User: An arginine on one helix of this MarR family transcriptional regulator meets a tryptophan, a threonine and a glutamate of my 74-residue minibinder.

Target: MDNTAVKLKHGPARNTTYLLAQTTNIIRNSWIDPALKQHGLTSLQYTVLSVIKRYSGLSSAELSRHFFVTPQTMGPILTQLEKRGLIVREPNTENRRLLAISLTDEGGRHLETCNHVIADIEQEIFGELDDDTLQHFRETLQRIYRRAQDNHRPR

Starting binder: SEEWSAFLAVMAKWNANTLLEIVDILKEEKVLTEEQYQDFKSRLEDIKAHADDDGELAMALVEQTKAEIDQAAQ

Backbone model:
């Protein structure tokens, strides 16, 4: 069992970082994107709605920094979502020169539908693992994530 | 290294797919001309098709294309 894992990491299996990236990319392209398209959203639009729900009240400029795009590029994306009735832009109560972005009731409902679609995909892909294996895998990923996220300069 | 190039190829494909979604939206919102849209779309699809040949180059081309899209949207 362990010999197969060692051979795969030196042969076609590439290093761990590649495996993580490629696995995620395949899940996006073959599972998530097609399922979201059946519900009228691209992955970008879904992620934008998700960020708006998490950080309600952001300006377009603040939102664009979450996606590393200019406000000029984010503007058309937001306009399309607004035309579909999924978001609204209202004067910020603290600074009326800024427009605060939030979900409409329809936008929230649409996002929740897509959240369930994503959860079903998660269950389908990872459901072959028993509960203990999946829990250990999640804990390992969380530990590595926290280590990688440490942004302190040399100490 | 060969491992790093393979990783960058995956990232280039991921980013190219996101940019394809963006250019579709920019075309629909009449920010891009049909000519600009077809040019960006063709370049992004070509990057995806050849990303595994050279991940560093693929990522550089994605970054360049992103910058041109951002400028076209101004």
């Amino acid at each position: 069992m362990d010999n197969t894992a060692v051979k795969l990491k030196h042969g076609p299996a590439r290093n761990t970082t590649y495996l993580l990236a490629q696995t995620t990319n395949i899940i996006r392209n073959s599972w998530i994107d097609p399922a979201l398209k059946q519900h009228g959203l691209t992955s970008l639009q879904y992620t934008v709605l998700s960020v708006i729900k998490r950080y309600s009240g952001l300006s377009s400029a603040e939102l664009s920094r979450h996606f590393f795009v200019t406000p000029q590029t984010m503007g058309p994306i937001l306009t399309q979502l607004e035309k579909r009735g999924l978001i609204v832009r209202e004067p910020n109560t603290e600074n009326r020169r800024l427009l605060a972005i939030s979900l409409t009731d329809e936008g929230g409902r649409h996002l929740e539908t897509c959240n369930h679609v994503i959860a079903d995909i998660e269950q389908e892909i990872f459901g072959e693992l028993d509960d203990d294996t999946l829990q250990h895998f999640r804990e390992t990923l969380q530990r590595i994530y926290r280590r990688a996220q440490d942004n302190h300069r040399p100490r | 290294s060969e491992e790093w190039s393979a990783f960058l190829a995956v990232m280039a494909k991921w980013n190219a797919n996101t940019l394809l979604e963006i250019v579709d939206i920019l075309k629909e919102e009449k920010v891009l001309t049909e000519e600009q849209y077809q040019d960006f779309k063709s370049r992004l699809e070509d990057i995806k098709a050849h990303a595994d040949d050279d991940g560093e180059l693929a990522m550089a081309l994605v970054e360049q294309t992103k910058a041109e899209i951002d400028q076209a949207a101004q």

How do they fit together?

Advisor: That arginine is the target's R28. The binder's first helix runs past it, from target N15 to K83, while its third helix reaches target F68 to T73. All structures and outcomes here are model predictions, untested by experiment.

User: Does V10T + N17L in the binder weaken or strengthen its grip?

Advisor: It is predicted to weaken it. Binder V10 nestles among target Y18, A21, Q22 and N25, whereas the more polar threonine keeps only A21. L17 trades a hydrogen bond to target N29 for packing against R28 and N29. Either loss could matter, and the start remains the working design.

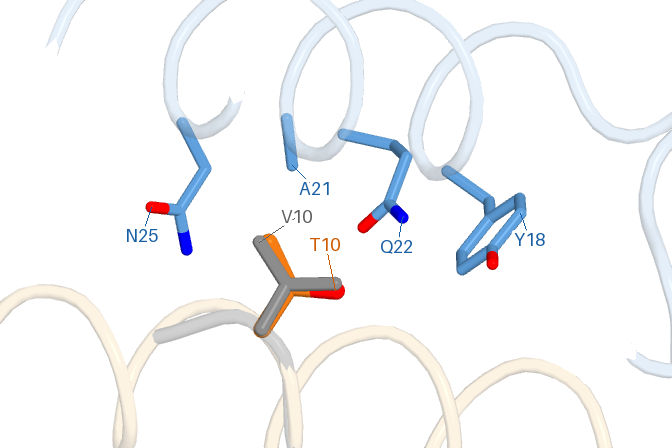
V10T beside target Y18, A21, Q22 and N25, with the old side chain gray, the new orange and target residues blue. Dashes in these pictures mark polar contacts in a single prediction; the text goes by what most predictions agree on, which may be fewer bonds.

User: Tell me whether E2Q + E29Q leaves binding better or worse.

Advisor: Far worse, by prediction, with no reliable bound arrangement. Binder E2 only grazes target R14, but E29 lies against P76 and Q80 and forms a salt bridge with K83. That makes E29Q the likelier cause, though it is not isolated.

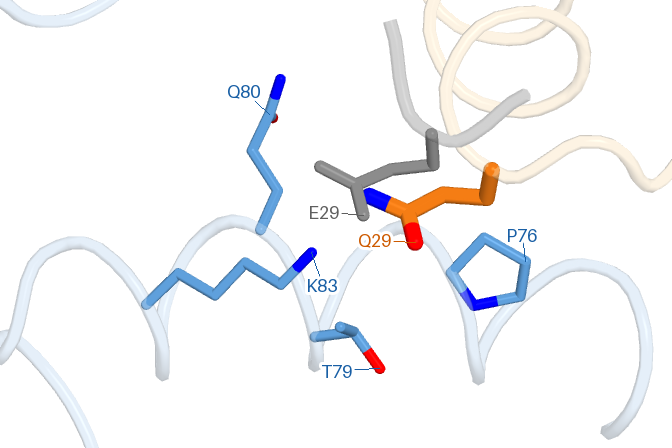
E29Q with target P76, T79, Q80 and K83.

User: Does E29V + D70M bind more tightly or more loosely?

Advisor: Much more loosely, the model suggests, and it cannot place the binder with confidence. Valine cannot pair with target K83, and methionine gives up the carboxylate with which binder D70 hydrogen-bonds to target T73.

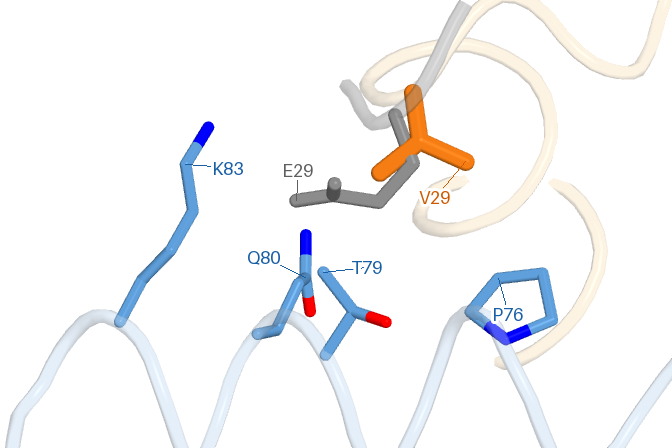
E29V with target P76, T79, Q80 and K83.

User: Describe how K13D + E21Q binds compared with the working design.

Advisor: It is predicted to bind more tightly, and becomes the working design. Binder K13 has no lasting contact, while D13 hydrogen-bonds to target N25 and N29. Binder E21 pairs with target R28 but sits near the like charge of D33. Neutral Q21 gives up that salt bridge and hydrogen-bonds to D33 and S43, keeping its bond to the L44 backbone. Both new bonds and relief of repulsion plausibly help.

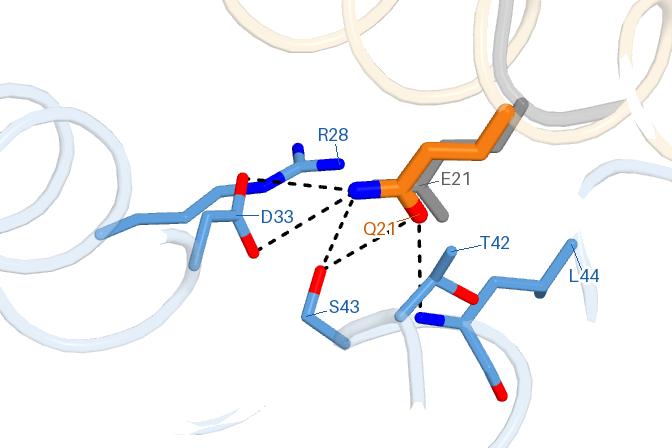
E21Q with target R28, D33, T42, S43 and L44.

User: Does D13E + Q21E weaken or strengthen binding?

Advisor: It weakens predicted binding. The longer E13 keeps target N25 but loses N29. E21 regains the salt bridge to target R28, along with the unfavorable closeness to D33, and loses the bonds to D33 and S43. The salt bridge apparently cannot cover the combined cost.

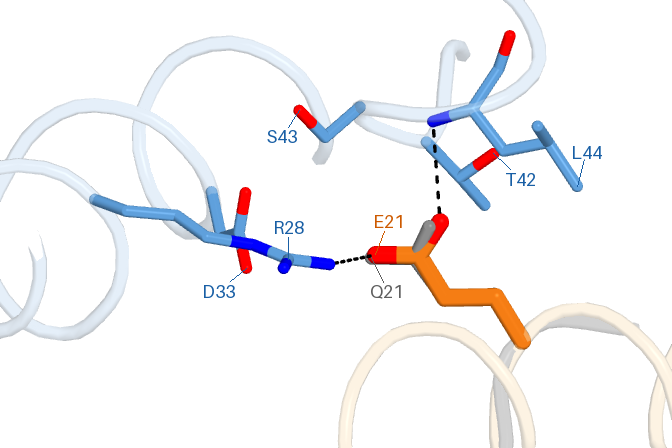
Q21E with target R28, D33, T42, S43 and L44.

User: Claim: T18Q + A73N and the working design bind about equally. True or false?

Advisor: False; the variant is expected to bind worse. Binder Q18 retains threonine's hydrogen bond to target R28 and also touches L44. N73 hydrogen-bonds to target T73 and the Q72 backbone, which alanine only skims. Binder D70 loses its packing against target T70, but otherwise the contacts offer little explanation.

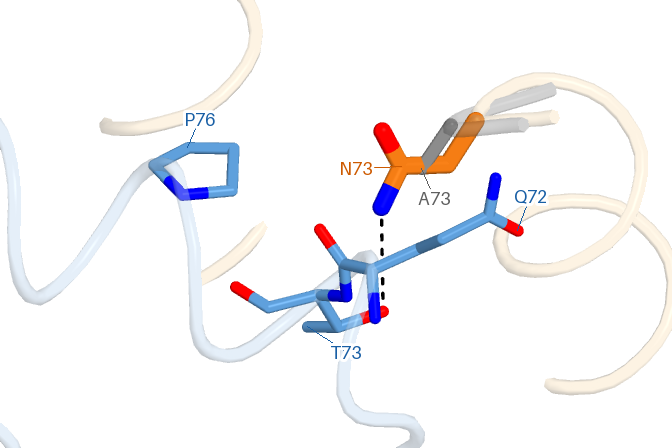
A73N with target Q72, T73 and P76.

User: Does A6S + E29M loosen or tighten the grip?

Advisor: Neither; the computed grip is essentially unchanged, so the working design stays. Binder S6 rests on target Y18 as alanine does. M29 loses the salt bridge, the P76 contact and a hydrogen bond to Q80, but lies along target T79, Q80 and K83. A long, flexible side chain may make up for the charge through packing.

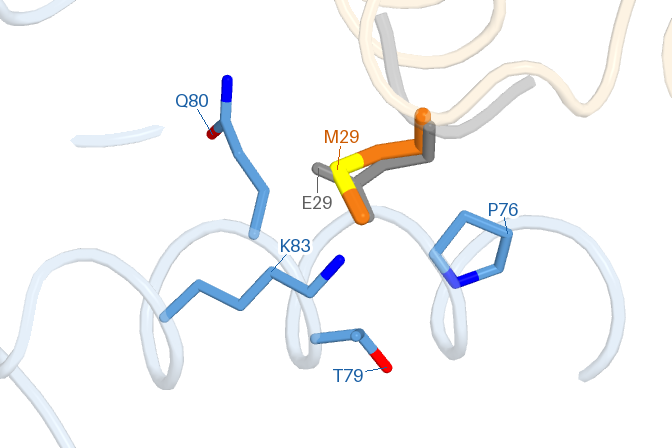
E29M with target P76, T79, Q80 and K83.

User: Tell me whether A6I + I22E makes binding better or worse.

Advisor: Far worse in the prediction, which finds no convincing complex. Binder I22 sits against target L44, a hydrophobic neighbor poorly suited to a carboxylate. Isoleucine at position 6 might also crowd target Y18.

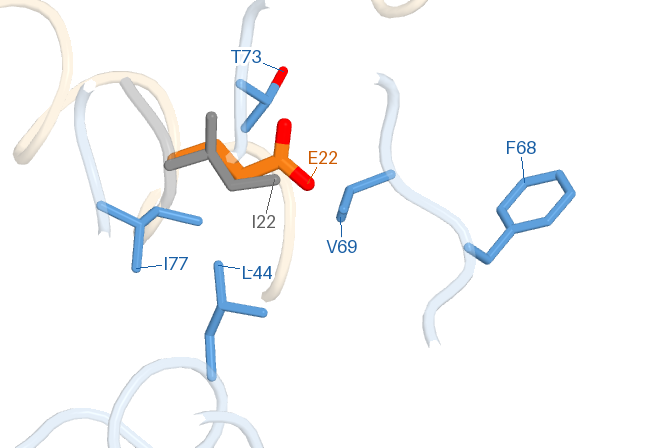
I22E with target L44, F68, V69, T73 and I77.

User: Is D13N + N15F a tighter or looser binder?

Advisor: Neither; it is modelled to bind about as well and is not carried forward. Binder N13 keeps aspartate's hydrogen bonds to target N25 and N29, suggesting that reach matters more than charge there. F15 meets target F68, where asparagine has no regular partner, without a net gain.

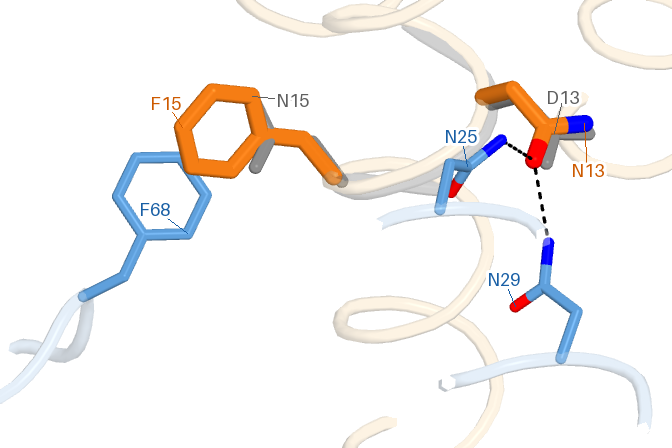
D13N and N15F with target N25, N29 and F68.

User: Describe how L19M + E29W compares with the working design.

Advisor: Its predicted binding is much weaker. Neither leucine nor methionine at binder position 19 engages the target consistently. W29 loses glutamate's polar bonds and touches target T79, Q80 and K83, just as methionine does. The contacts do not explain that difference, though the rigid ring may fit poorly or M19 may disturb the binder itself.

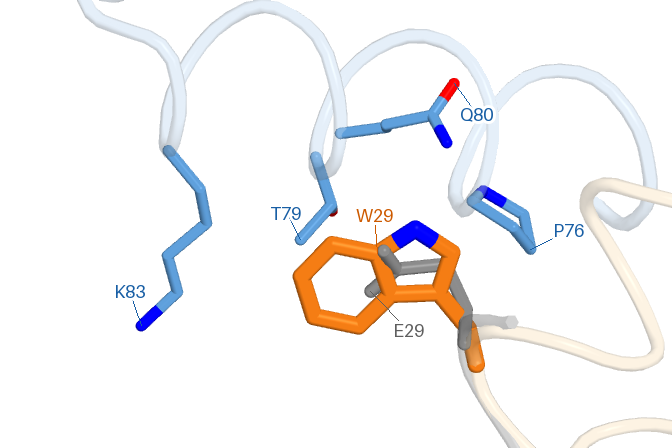
E29W with target P76, T79, Q80 and K83.

User: Does N17L + I22L strengthen or weaken binding?

Advisor: It greatly weakens computed binding, leaving no trustworthy placement. L17 cannot make asparagine's hydrogen bond to target N29, and L22 changes the shape presented to target L44. The earlier design with N17L still docks, so branching at position 22 may matter, although the two designs differ elsewhere too.

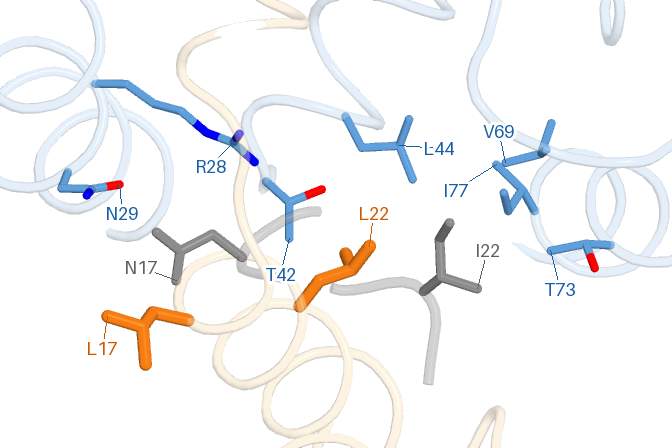
I22L and N17L, overlaid on the working design's pose, with target R28, N29, T42, L44, V69, T73 and I77.

User: Claim: W14F + Q21E binds about as well as the working design. True or false?

Advisor: False; it is predicted to bind worse, and in a different position. Binder W14 lies against target T24, N25 and R28, with a backbone hydrogen bond to R28, whereas F14 ends up by F67 and V69. E21 contacts target T42 and L44 but lacks glutamine's bonds to D33 and S43. Other designs with E21 keep the original arrangement, so losing tryptophan probably drives the shift.

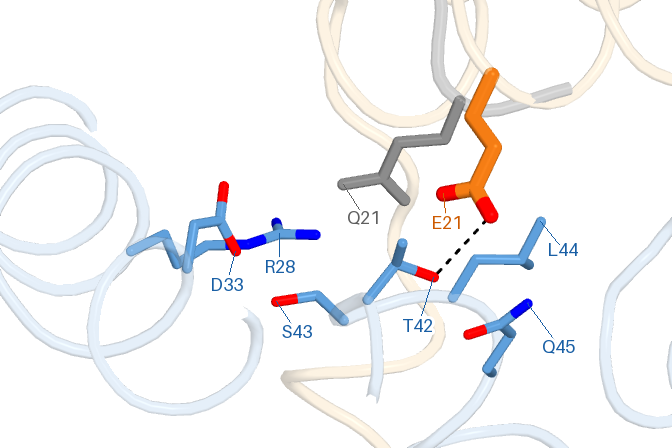
Q21E with target R28, D33, T42, S43, L44 and Q45.

User: Does E3D + D70E weaken or strengthen the hold on the target?

Advisor: It strengthens the predicted hold, and this becomes the working design. Binder position 3 only brushes the target either way. E70 keeps aspartate's contacts with target T70 and T73, adding packing against V69 and a hydrogen bond to the T70 backbone. Binder Q21 also gains packing against target L44. Glutamate's extra reach into the loop is the likelier explanation, though the mutations come together.

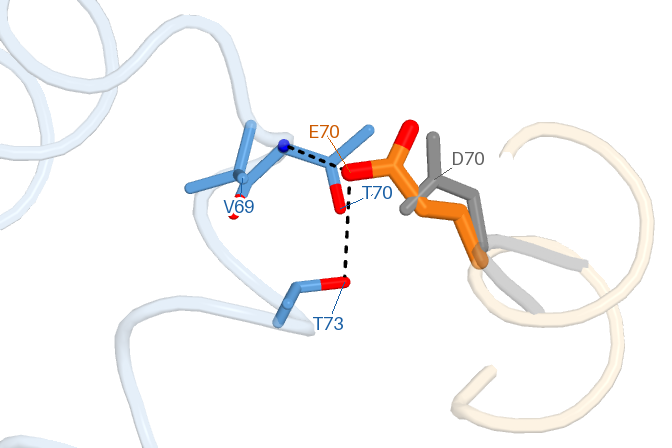
D70E with target V69, T70 and T73.

User: Tell me whether V10R + E29I binds better or worse.

Advisor: Far worse, according to the model, with no dependable docking. Arginine puts a long, charged side chain where binder V10 fits among target Y18, A21, Q22 and N25. Isoleucine has neither glutamate's charge for target K83 nor methionine's reach. Either could be responsible.

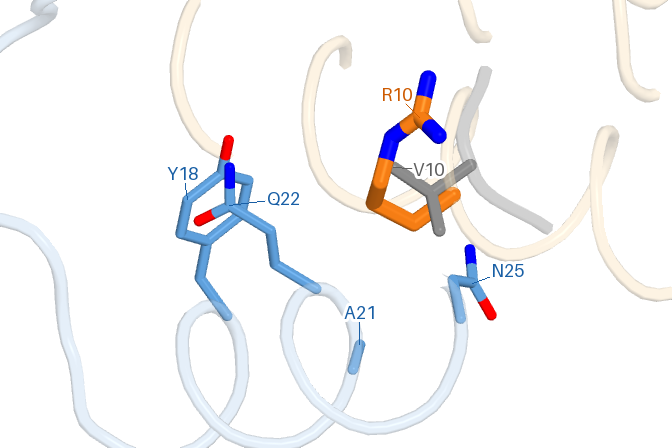
V10R with target Y18, A21, Q22 and N25.

User: Does E29Q + A73F hold on more tightly or more loosely?

Advisor: Much more loosely, as modelled. Binder Q29 replaces the salt bridge to target K83 with a hydrogen bond and loses P76. F73 presses against target Q72 and T73, while binder E70 and K66 lose their hydrogen bonds to the target. The ring may displace the third helix, and new packing around target F68 does not compensate.

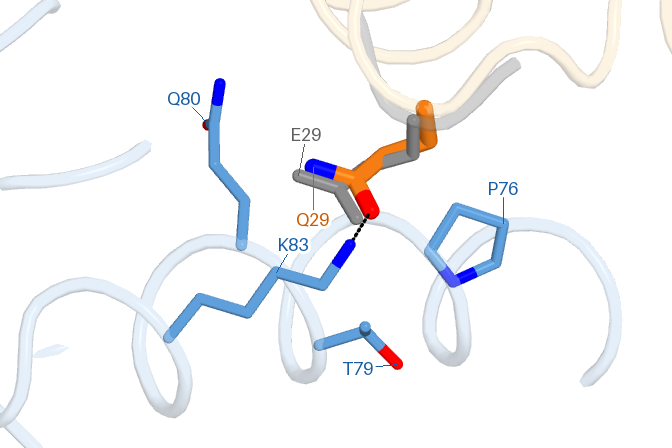
E29Q with target P76, T79, Q80 and K83.

User: Describe the binding of F7Y + E28D against that of the working design.

Advisor: It is predicted to bind about equally, so the working design stands. Binder Y7 covers target T17 and A21 as phenylalanine does, and D28 preserves the hydrogen bond to Q80. Binder I25 loses its contact with target Q45, and E29 its hydrogen bond to Q80, at little apparent cost.

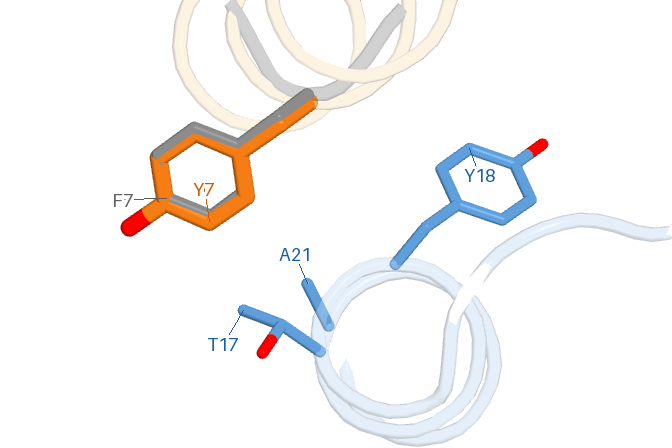
F7Y with target T17, Y18 and A21.

User: Which design is best overall?

Advisor: The one carrying E3D + K13D + E21Q + D70E. It is predicted to bind far better than the start, with a confidently modelled interface.

Final binder: SEDWSAFLAVMADWNANTLLQIVDILKEEKVLTEEQYQDFKSRLEDIKAHADDDGELAMALVEQTKAEIEQAAQ

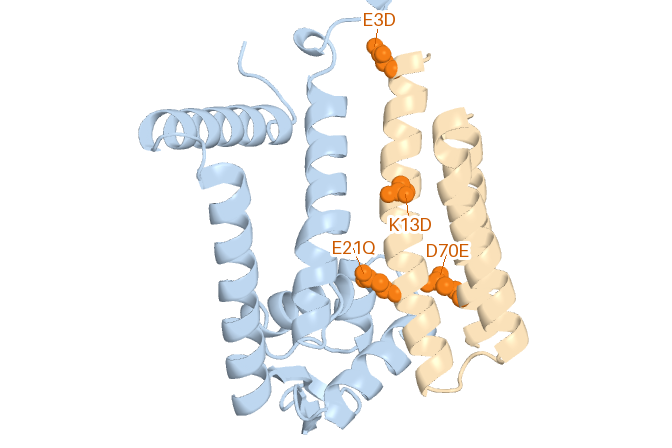
The final complex, with the target pale blue, the binder pale orange and side chains that differ from the start as orange spheres.

User: What does this target want from a binder?

Advisor: The predictions favor a hydrophobic face on the first helix: an aromatic ring at binder position 7 over target T17 and A21, compact V10 by Y18, W14 against R28, I22 on L44, and I25 and L26 near I77 and P76.

They also favor polar side chains of the proper length: aspartate or asparagine at binder position 13 for target N25 and N29, N17 for N29, T18 for R28, neutral Q21 beside D33, and E70 reaching the loop at V69 and T70. Binder position 29 suits glutamate opposite target K83, with methionine tolerated.

Since the mutations come in pairs, the cautions are inferences. The predictions argue against polar or charged residues at binder positions 10 and 22, a negative charge at 21, a smaller ring at 14, bulk at 73, and glutamine, β-branched residues or tryptophan at 29.